# Editing a nanobody against PTS sugar transporter subunit IIB

Target, PTS sugar transporter subunit IIB from Mediterraneibacter: MQGRPVKILIACGSGIATSTLAAQGVREICEERGIEAVIQKSNMSEVMSKASQVDIVFTTNMYREELPVPLMSVTALITGIGEEAVKKKCGDLLEEVASKI

Starting nanobody, numbered sequentially along the chain: QVQLQESGGGLVQPGGSLRLSCAASGSIDHIIVIGWYRQVPGKERELVATISKSGKPIFADSARGRFTISRGNAKNTVYLQMNNLKPEDTAVYYCWSLRLGGGLRDTWGQGTQVTVSS

Here is the predicted structure of the unmutated complex.
């Protein structure tokens, strides 16, 4: 299906446990969609420097700077508010990214 | 600020059960997720279970089927019921909460030791 795993960066401003929970949510989406992925976690200050090394960035904070890869907020995976819509959008974006690598 | 106080840890034989409690105090109105992580010395803290404000639980694979998580009636206490405990469950268990205000902020408890050995 895809040539290699999708490289995902998950950036959170509130620490490693929040990013771990977000990563679990994204991993579940990848599993449901049959997408092989490798997930890296970072803080928000590292996003610009690490974005060129990955295929897609997910955040739990607002990020306004333009990145060389797609960027999406996944805060709803943690809060549960609007979670189904975010799961669909996240999965669709991951499929699009996977088709291009 | 949020303060978290764990209790219920201890020594138990394999196959036994423990119930951990976490009492939250302080600015608790905006807590959106509360739950448990654990840490074996020399390893990273790993997810055990969390429960959202809406009551949706998330479990690590190692916990699913053996552990349950619930909130107390006042919703300022969370419980982790651990059944069929195994030596590999030995760790320090930390209560963890996430609040949403002007952003996401987390808080850790002090930890409670769980030891499973014969």
């Amino acid at each position: 299906m895809q040539g290699r795993p999708v490289k995902i960066l998950i950036a959170c401003g509130s620490g490693i446990a929040t990013s771990t929970l977000a990563a679990q949510g994204v991993r579940e989406i990848c599993e449901e969609r049959g997408i092989e992925a490798v997930i890296q976690k970072s803080n928000m200050s590292e996003v610009m420097s690490k974005a060129s090394q990955v295929d897609i960035v997910f955040t739990t904070n607002m990020y306004r700077e333009e990145l060389p890869v797609p960027l999406m907020s996944v805060t709803a995976l943690i809060t549960g508010i609007g979670e189904e819509a975010v799961k669909k959008k996240c999965g669709d974006l991951l499929e699009e990214v996977a088709s291009k690598i | 600020q949020v303060q978290l106080q764990e209790s219920g840890g201890g020594l138990v034989q394999p196959g036994g059960s423990l119930r951990l409690s976490c009492a939250a105090s302080g600015s608790i109105d905006h807590i959106i997720v509360i739950g448990w992580y654990r840490q074996v010395p020399g390893k990273e803290r790993e997810l055990v279970a969390t429960i959202s404000k809406s009551g949706k639980p998330i479990f690590a694979d190692s916990a699913r089927g053996r552990f349950t998580i619930s909130r107390g009636n006042a919703k300022n206490t969370v419980y982790l019921q651990m059944n069929n405990l195994k030596p590999e469950d030995t760790a320090v268990y930390y209560c963890w909460s996430l609040r949403l205000g002007g952003g996401l902020r987390d808080t850790w408890g002090q930890g409670t030791q769980v030891t499973v050995s014969s």

All structures and outcomes here are computed predictions, with no binding measurements behind them.

## Trial 1

Binder V33 in CDR1 packs against target I78. In CDR3, L98 grazes target S14, T18 and I78, while L100 makes no lasting contact. What does V33H/L98F/L100R do?

Result: Predicted affinity falls sharply, and the model finds no reliable pose. Two new rings may crowd target I78, but the edits cannot be judged separately.

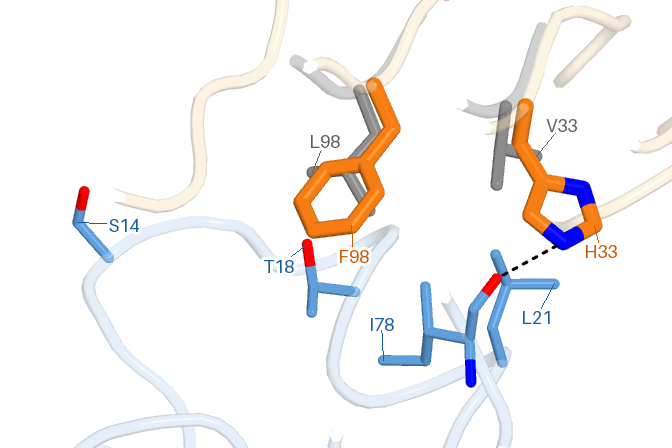
L98F and V33H near target S14, T18, L21 and I78, with old side chains gray, new ones orange and target residues blue. These views use one predicted model apiece and draw its polar contacts as dashes; the text goes by what most predictions agree on, which may be fewer bonds.

## Trial 2

Binder W96 in CDR3 rests on target A17, T18 and L21. T50 in CDR2 brushes target L21, and CDR3's L104 brushes target S14, T18, T60 and T75. How does T50F/W96N/L104V fare?

Result: It scores far below the starting design, with no dependable pose. Losing tryptophan's broad face is one plausible cause.

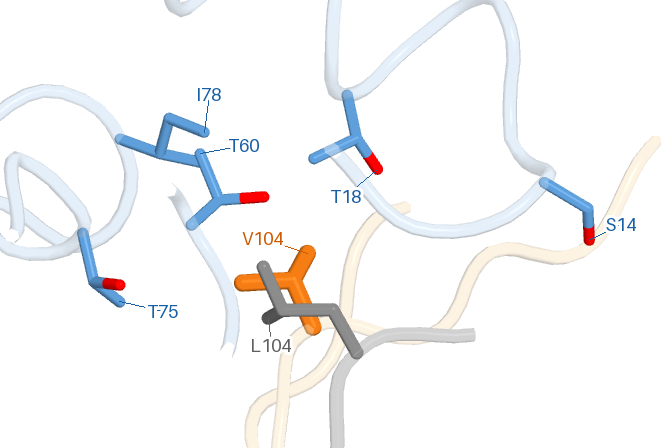
L104V near target S14, T18, T60 and T75.

## Trial 3

Binder I32 in CDR1 packs against target T79. In CDR2, I58 meets target L21, and P57 has no stable contact. What follows from I32V/P57L/I58F?

Result: Predicted affinity barely moves, so the starting sequence remains the working design. V32 keeps target T79, F58 covers target T20, L21 and Q24, and L57 stays free. Framework L47 also reaches target T20, yet the extra packing brings no evident benefit.

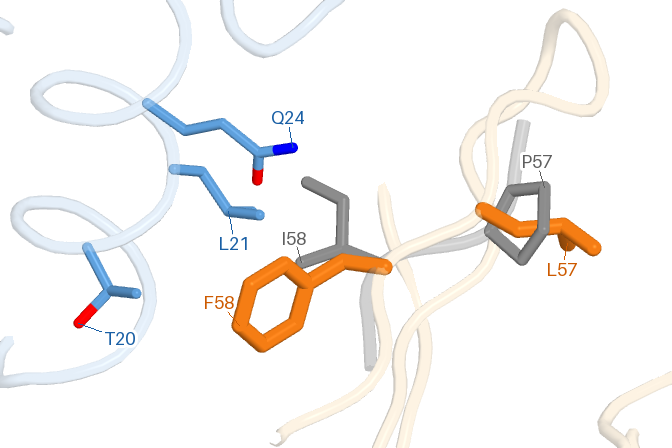
I58F and P57L by target T20, L21 and Q24, with the old binder overlaid on the new pose.

## Trial 4

Binder T50, L98 and L104 touch the target only lightly, as does CDR3's D106, beside target S14, A17 and T18. How does T50S/L98V/L104F/D106G compare?

Result: The variant is much less likely to bind, by the model, and has no reliable pose. Light contacts may still matter, or glycine may loosen the loop.

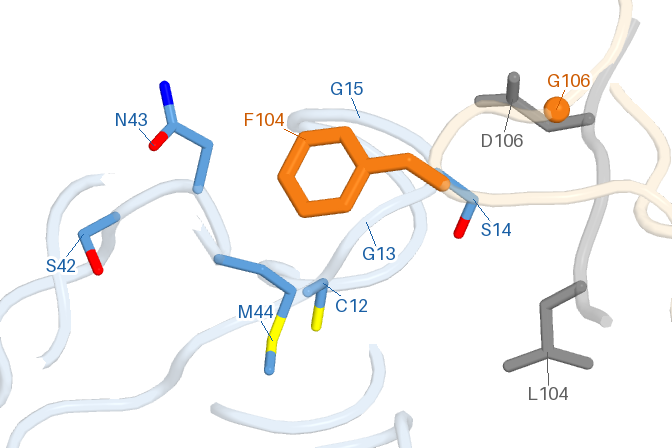
L104F and D106G overlaid on the working design's pose, near target C12 to G15 and S42 to M44.

## Trial 5

Binder K56 in CDR2 forms a salt bridge with target E83, while L104 and D106 skim target S14 and T18. What happens with K56L/L104I/D106G?

Result: Predicted affinity falls steeply, and the pose is uncertain. Leucine cannot pair with target E83's charge, though the CDR3 edits could equally be responsible.

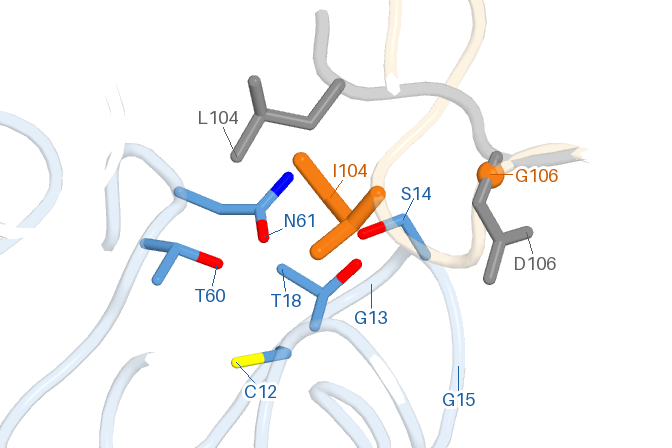
L104I and D106G overlaid on the working design's pose, near target S14, G15, T18 and T60.

## Trial 6

Binder L98 and D106 both make glancing contact with target S14 and T18. Where does L98M/D106V land?

Result: It scores far below the working design, without a trustworthy pose. Valine may be a poor partner for these two target hydroxyls, although methionine's effect is not isolated.

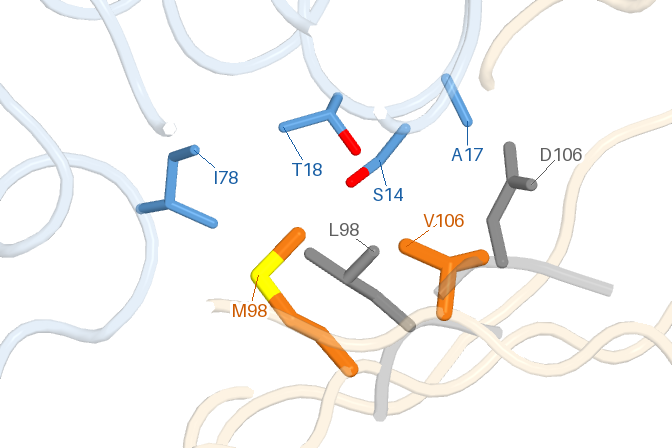
L98M and D106V near target S14, A17, T18 and I78.

## Trial 7

Binder I58 lies against target L21, and L104 grazes a patch including target T60 and T75. What does exchanging isomers, I58L/L104I, do?

Result: Predicted affinity falls, and no convincing pose emerges. Size and hydrophobicity are preserved, so side-chain branching probably matters at one or both positions.

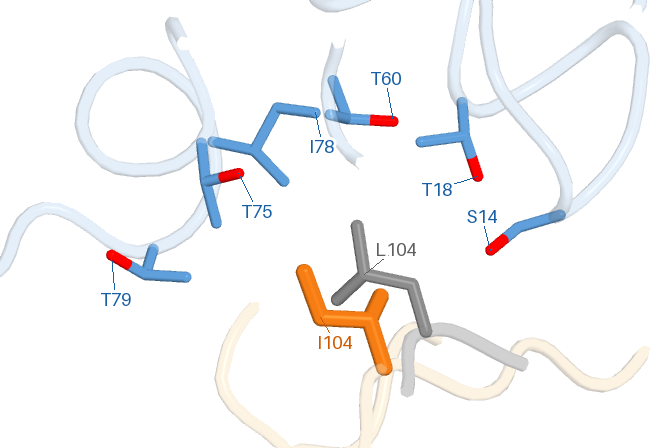
L104I near target S14, T18, T60 and T75.

## Trial 8

Binder I32 and V33 pack against target T79 and I78, respectively. How does CDR1 respond to I32A/V33P?

Result: The model makes this variant less likely to bind. A32 still meets target T79, and P33 meets both I78 and T79, so the contacts do not explain the loss. Proline may strain the backbone.

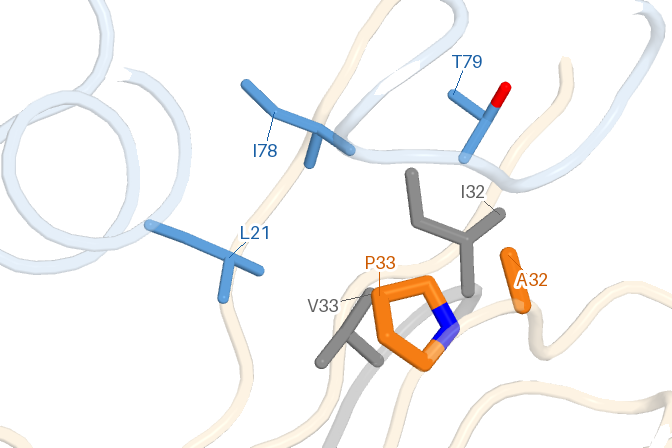
V33P and I32A near target L21, I78 and T79.

## Trial 9

Binder I32 sits on target T79, K53 in CDR2 has no lasting contact, and D106 skims target S14, A17 and T18. What comes of I32V/K53I/D106E?

Result: Predicted affinity rises, and this becomes the working design. E106 packs against target S14 and G15 and hydrogen-bonds to both the side chain and backbone of T18. Binder L104's backbone gains a hydrogen bond to target S14, V32 keeps target T79, and I53 brushes target T79 and I81. Glutamate's extra reach is a plausible explanation, though it is not tested alone.

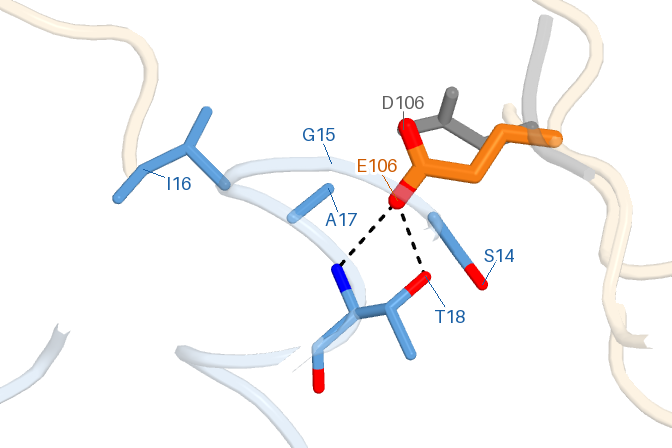
D106E beside target S14 to T18.

## Trial 10

Binder V33 packs against target I78, and L98 now rests on target T18. What is the effect of V33A/L98V?

Result: It scores below the working design. A33 only grazes target I78, and V98 only grazes T18 and I78. Binder S54 gains contact with target G80, and E106 with target A17, but these apparently cannot offset the thinner packing.

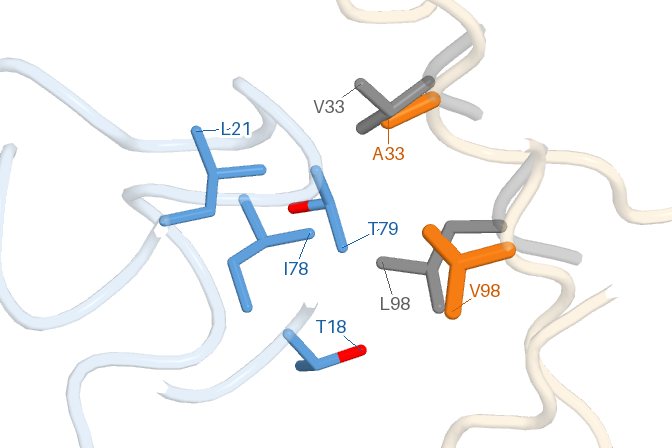
V33A and L98V near target T18, L21, I78 and T79.

## Trial 11

Binder T50 meets target L21, W96 covers target A17 and L21, and L104's backbone hydrogen-bonds to target S14. What does T50P/W96Y/L104F bring?

Result: Predicted affinity falls a long way, with no reliable pose. Proline could distort the strand, or either new ring could fit poorly.

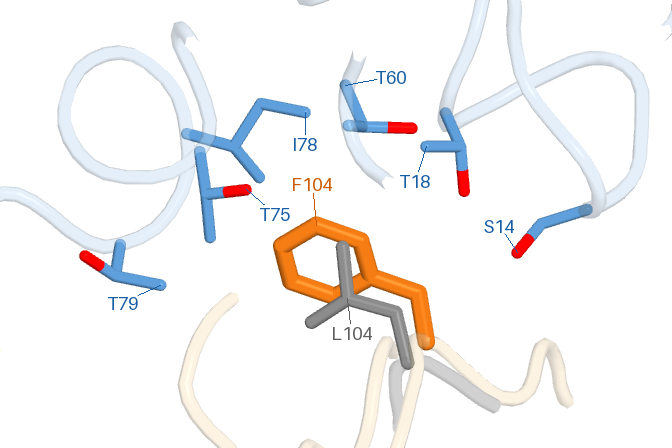
L104F near target S14, T18, T60 and T75.

## Trial 12

Binder V32 contacts target T79, and L98 contacts target T18. How does V32I/L98G perform?

Result: Binding becomes less likely, by the model. I32 keeps target T79, but G98 loses contact and E106 loses its hydrogen bond to target T18's backbone, although L104 picks up target I78. L98 may help hold CDR3 in position.

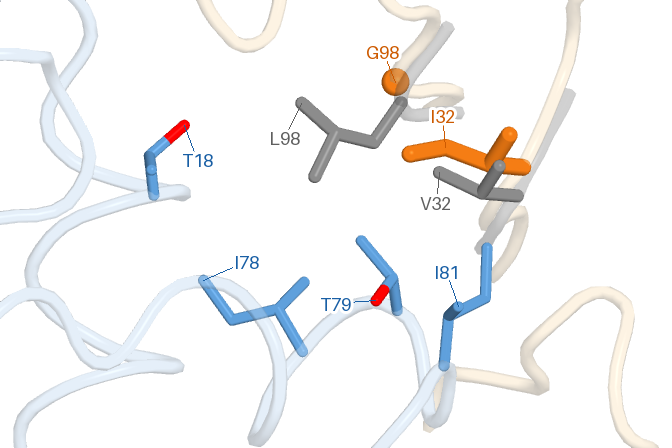
V32I and L98G near target T18, I78, T79 and I81.

## Trial 13

Binder S52 in CDR2 brushes target I78 and T79, while G101 in CDR3 has no stable contact. What does S52N/G101L change?

Result: The variant scores above the working design and replaces it. N52 packs against target T79 and binder L104 settles on target T75, while L101 stays clear. Asparagine may fill space that serine leaves open, or replacing glycine may steady CDR3.

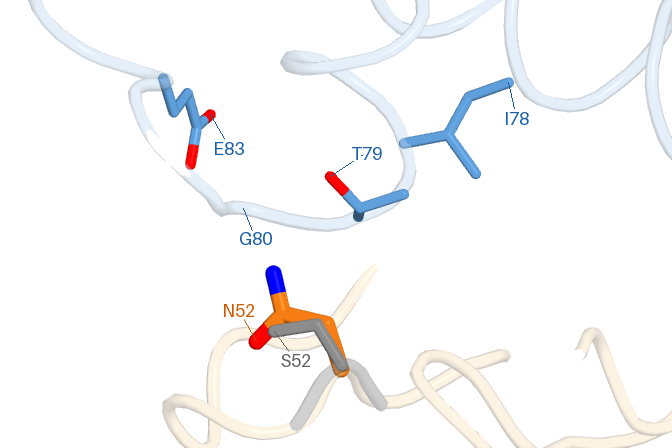
S52N beside target I78, T79, G80 and E83.

## Trial 14

Binder V32 rests on target T79. E106 packs against target G15 and hydrogen-bonds to T18's side chain and backbone. What happens with V32I/E106K?

Result: Predicted affinity falls sharply. I32 retains target T79, but K106 merely grazes target S14 and G15, and binder L47 loses target L21. The charge reversal is the likelier cause, since lysine cannot accept hydrogen bonds as glutamate does.

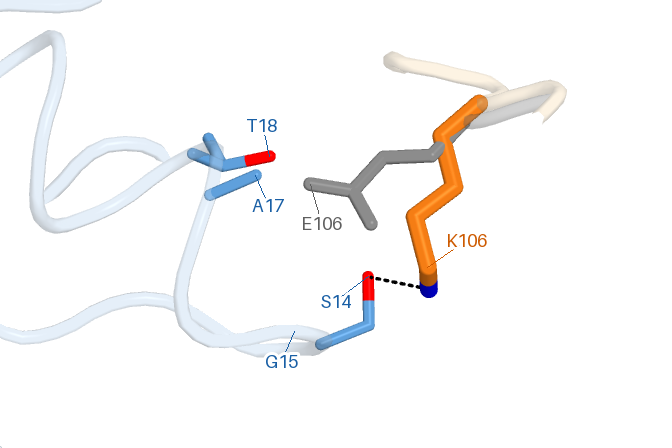
E106K near target S14, G15, A17 and T18.

## Trial 15

Binder F59 in CDR2 lightly touches target Q24, and L104 packs against target T75. How does F59H/L104T compare?

Result: It scores below the working design. H59 still skims target Q24, while binder I58 loses its contact there. T104 hydrogen-bonds to target S14 but no longer packs against T75, which may be a poor exchange.

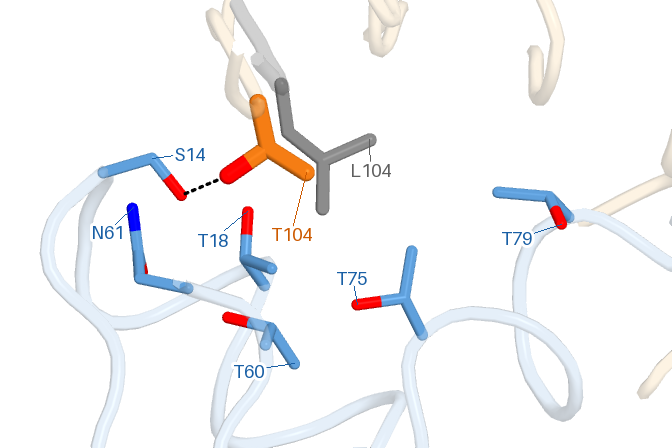
L104T near target S14, T18, T60 and T75.

## Trial 16

Binder V32 and L104 lie against target T79 and T75, respectively. What follows when V32T/L104S puts a hydroxyl at each?

Result: Predicted affinity falls. T32 keeps target T79, which binder V33 now also touches. S104, like threonine before it, trades packing on target T75 for a hydrogen bond to S14, suggesting that leucine's nonpolar bulk is worth more.

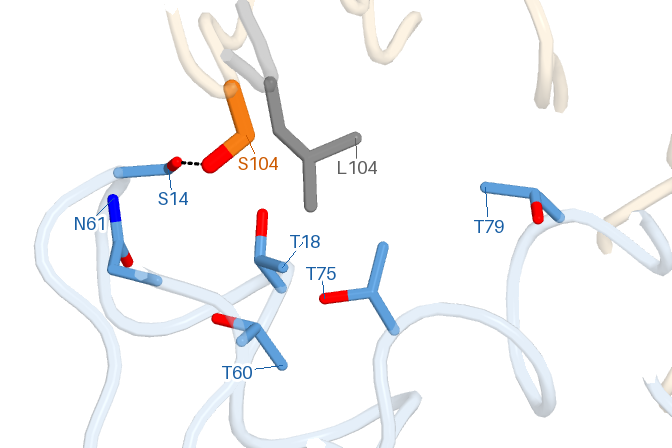
L104S near target S14, T18, T60 and T75.

## Trial 17

Binder T50 and I58 share target L21, with I58 also reaching target Q24. L104 meets target T75, and E106 hydrogen-bonds to target T18. Where does T50N/I58W/L104N/E106T stand?

Result: By the model it is far less likely to bind, and its pose is unresolved. With four contacting residues altered together, no single cause can be assigned.

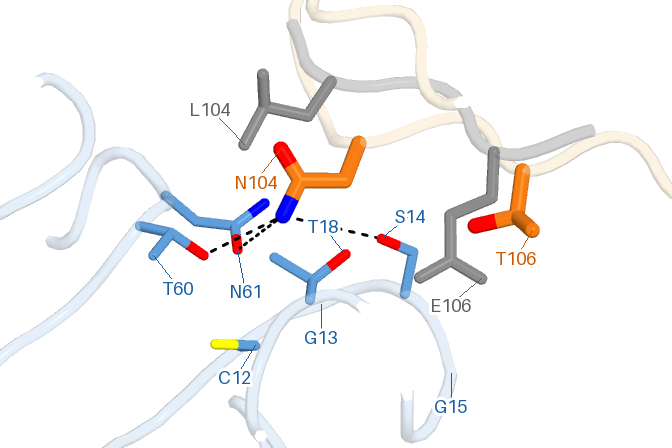
L104N and E106T near target S14, G15, T18 and T60.

## Trial 18

Binder I58 packs against target L21 and Q24. H30 in CDR1, P57 in CDR2 and R105 in CDR3 make no lasting contact. What does H30G/P57L/I58F/R105Y do?

Result: Predicted affinity rises, making this the working design. F58 keeps target L21 and Q24, and the other three stay clear. Binder N52 gains a hydrogen bond to target I78's backbone, while K56 gains a salt bridge with target E28 and escapes the like charge of target K87.

A repositioned CDR2 may explain the gain. However, P57L/I58F brought no net benefit in trial 3, so the companion edits or the changed background probably matter.

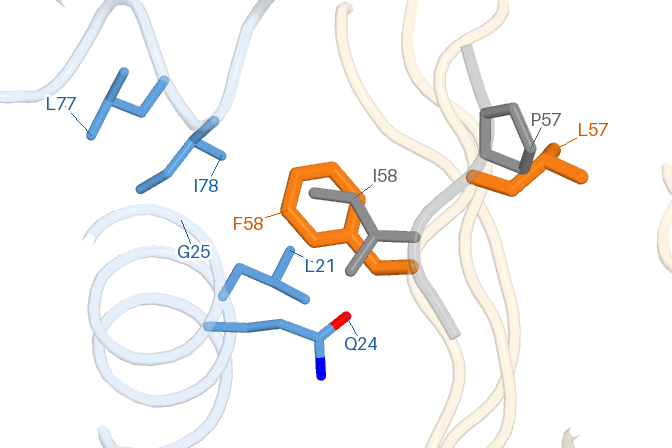
I58F and P57L near target L21, Q24, L77 and I78.

## Trial 19

Binder V32 and N52 pack against target T79, and N52 hydrogen-bonds to target I78's backbone. I53 meets target I81, and F59's backbone hydrogen-bonds to target Q24. How does V32I/N52G/I53F/F59Y fare?

Result: It scores far below the working design. I32 and Y59 keep their predecessors' contacts, but G52 and F53 disengage. Binder V33 also loses target I78, and L104 loses target T75. The grip on this part of the target probably depends on N52, I53 or both.

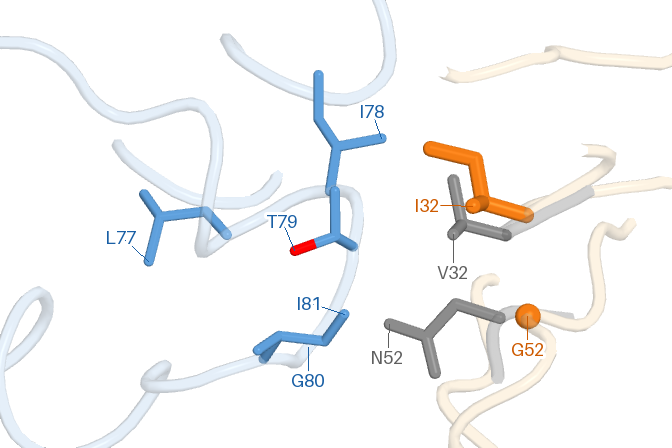
V32I and N52G near target L77 to I81.

## What this target wants

The best design comes from trial 18 and scores far above the start, with a confidently predicted interface. It carries H30G/I32V/S52N/K53I/P57L/I58F/G101L/R105Y/D106E.

Final sequence: QVQLQESGGGLVQPGGSLRLSCAASGSIDGIVVIGWYRQVPGKERELVATINISGKLFFADSARGRFTISRGNAKNTVYLQMNNLKPEDTAVYYCWSLRLLGGLYETWGQGTQVTVSS

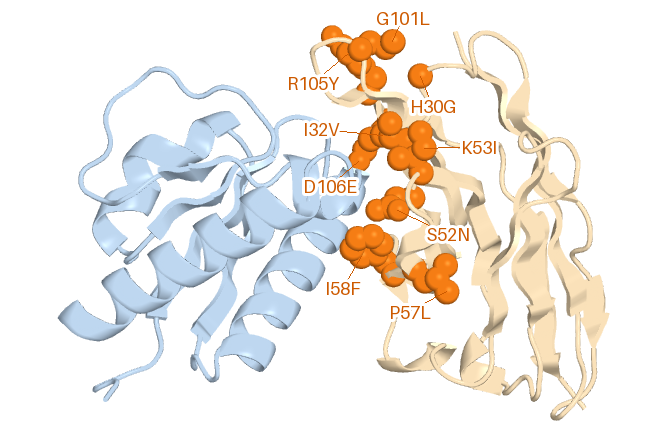
The whole final complex, with the target pale blue, the binder pale orange and side chains that differ from the start as orange spheres.

The predictions favor aromatic and nonpolar cover over the target's A17 to Q24 helix. Binder Y37, W96 and W108 surround target A17, with Y37 also hydrogen-bonding to its backbone. Binder L47, T50, F58 and W96 meet target L21. Against target I78, T79 and I81, the favored binder residues are the aliphatic V33, V32 and I53.

Among polar contacts, the model favors binder E106 accepting hydrogen bonds from target T18, N52 reaching target I78's backbone, and a positive K56 pairing with target E28 and E83. Leucine appears to suit binder position 104, packing against target T60 and T75 while its backbone hydrogen-bonds to target S14.

The predictions argue against shrinking binder V33 or L98, replacing W96 or L104, removing N52's side chain, and putting a positive or short uncharged residue at 106. Every trial changes several residues, so these preferences remain inferences from combined edits.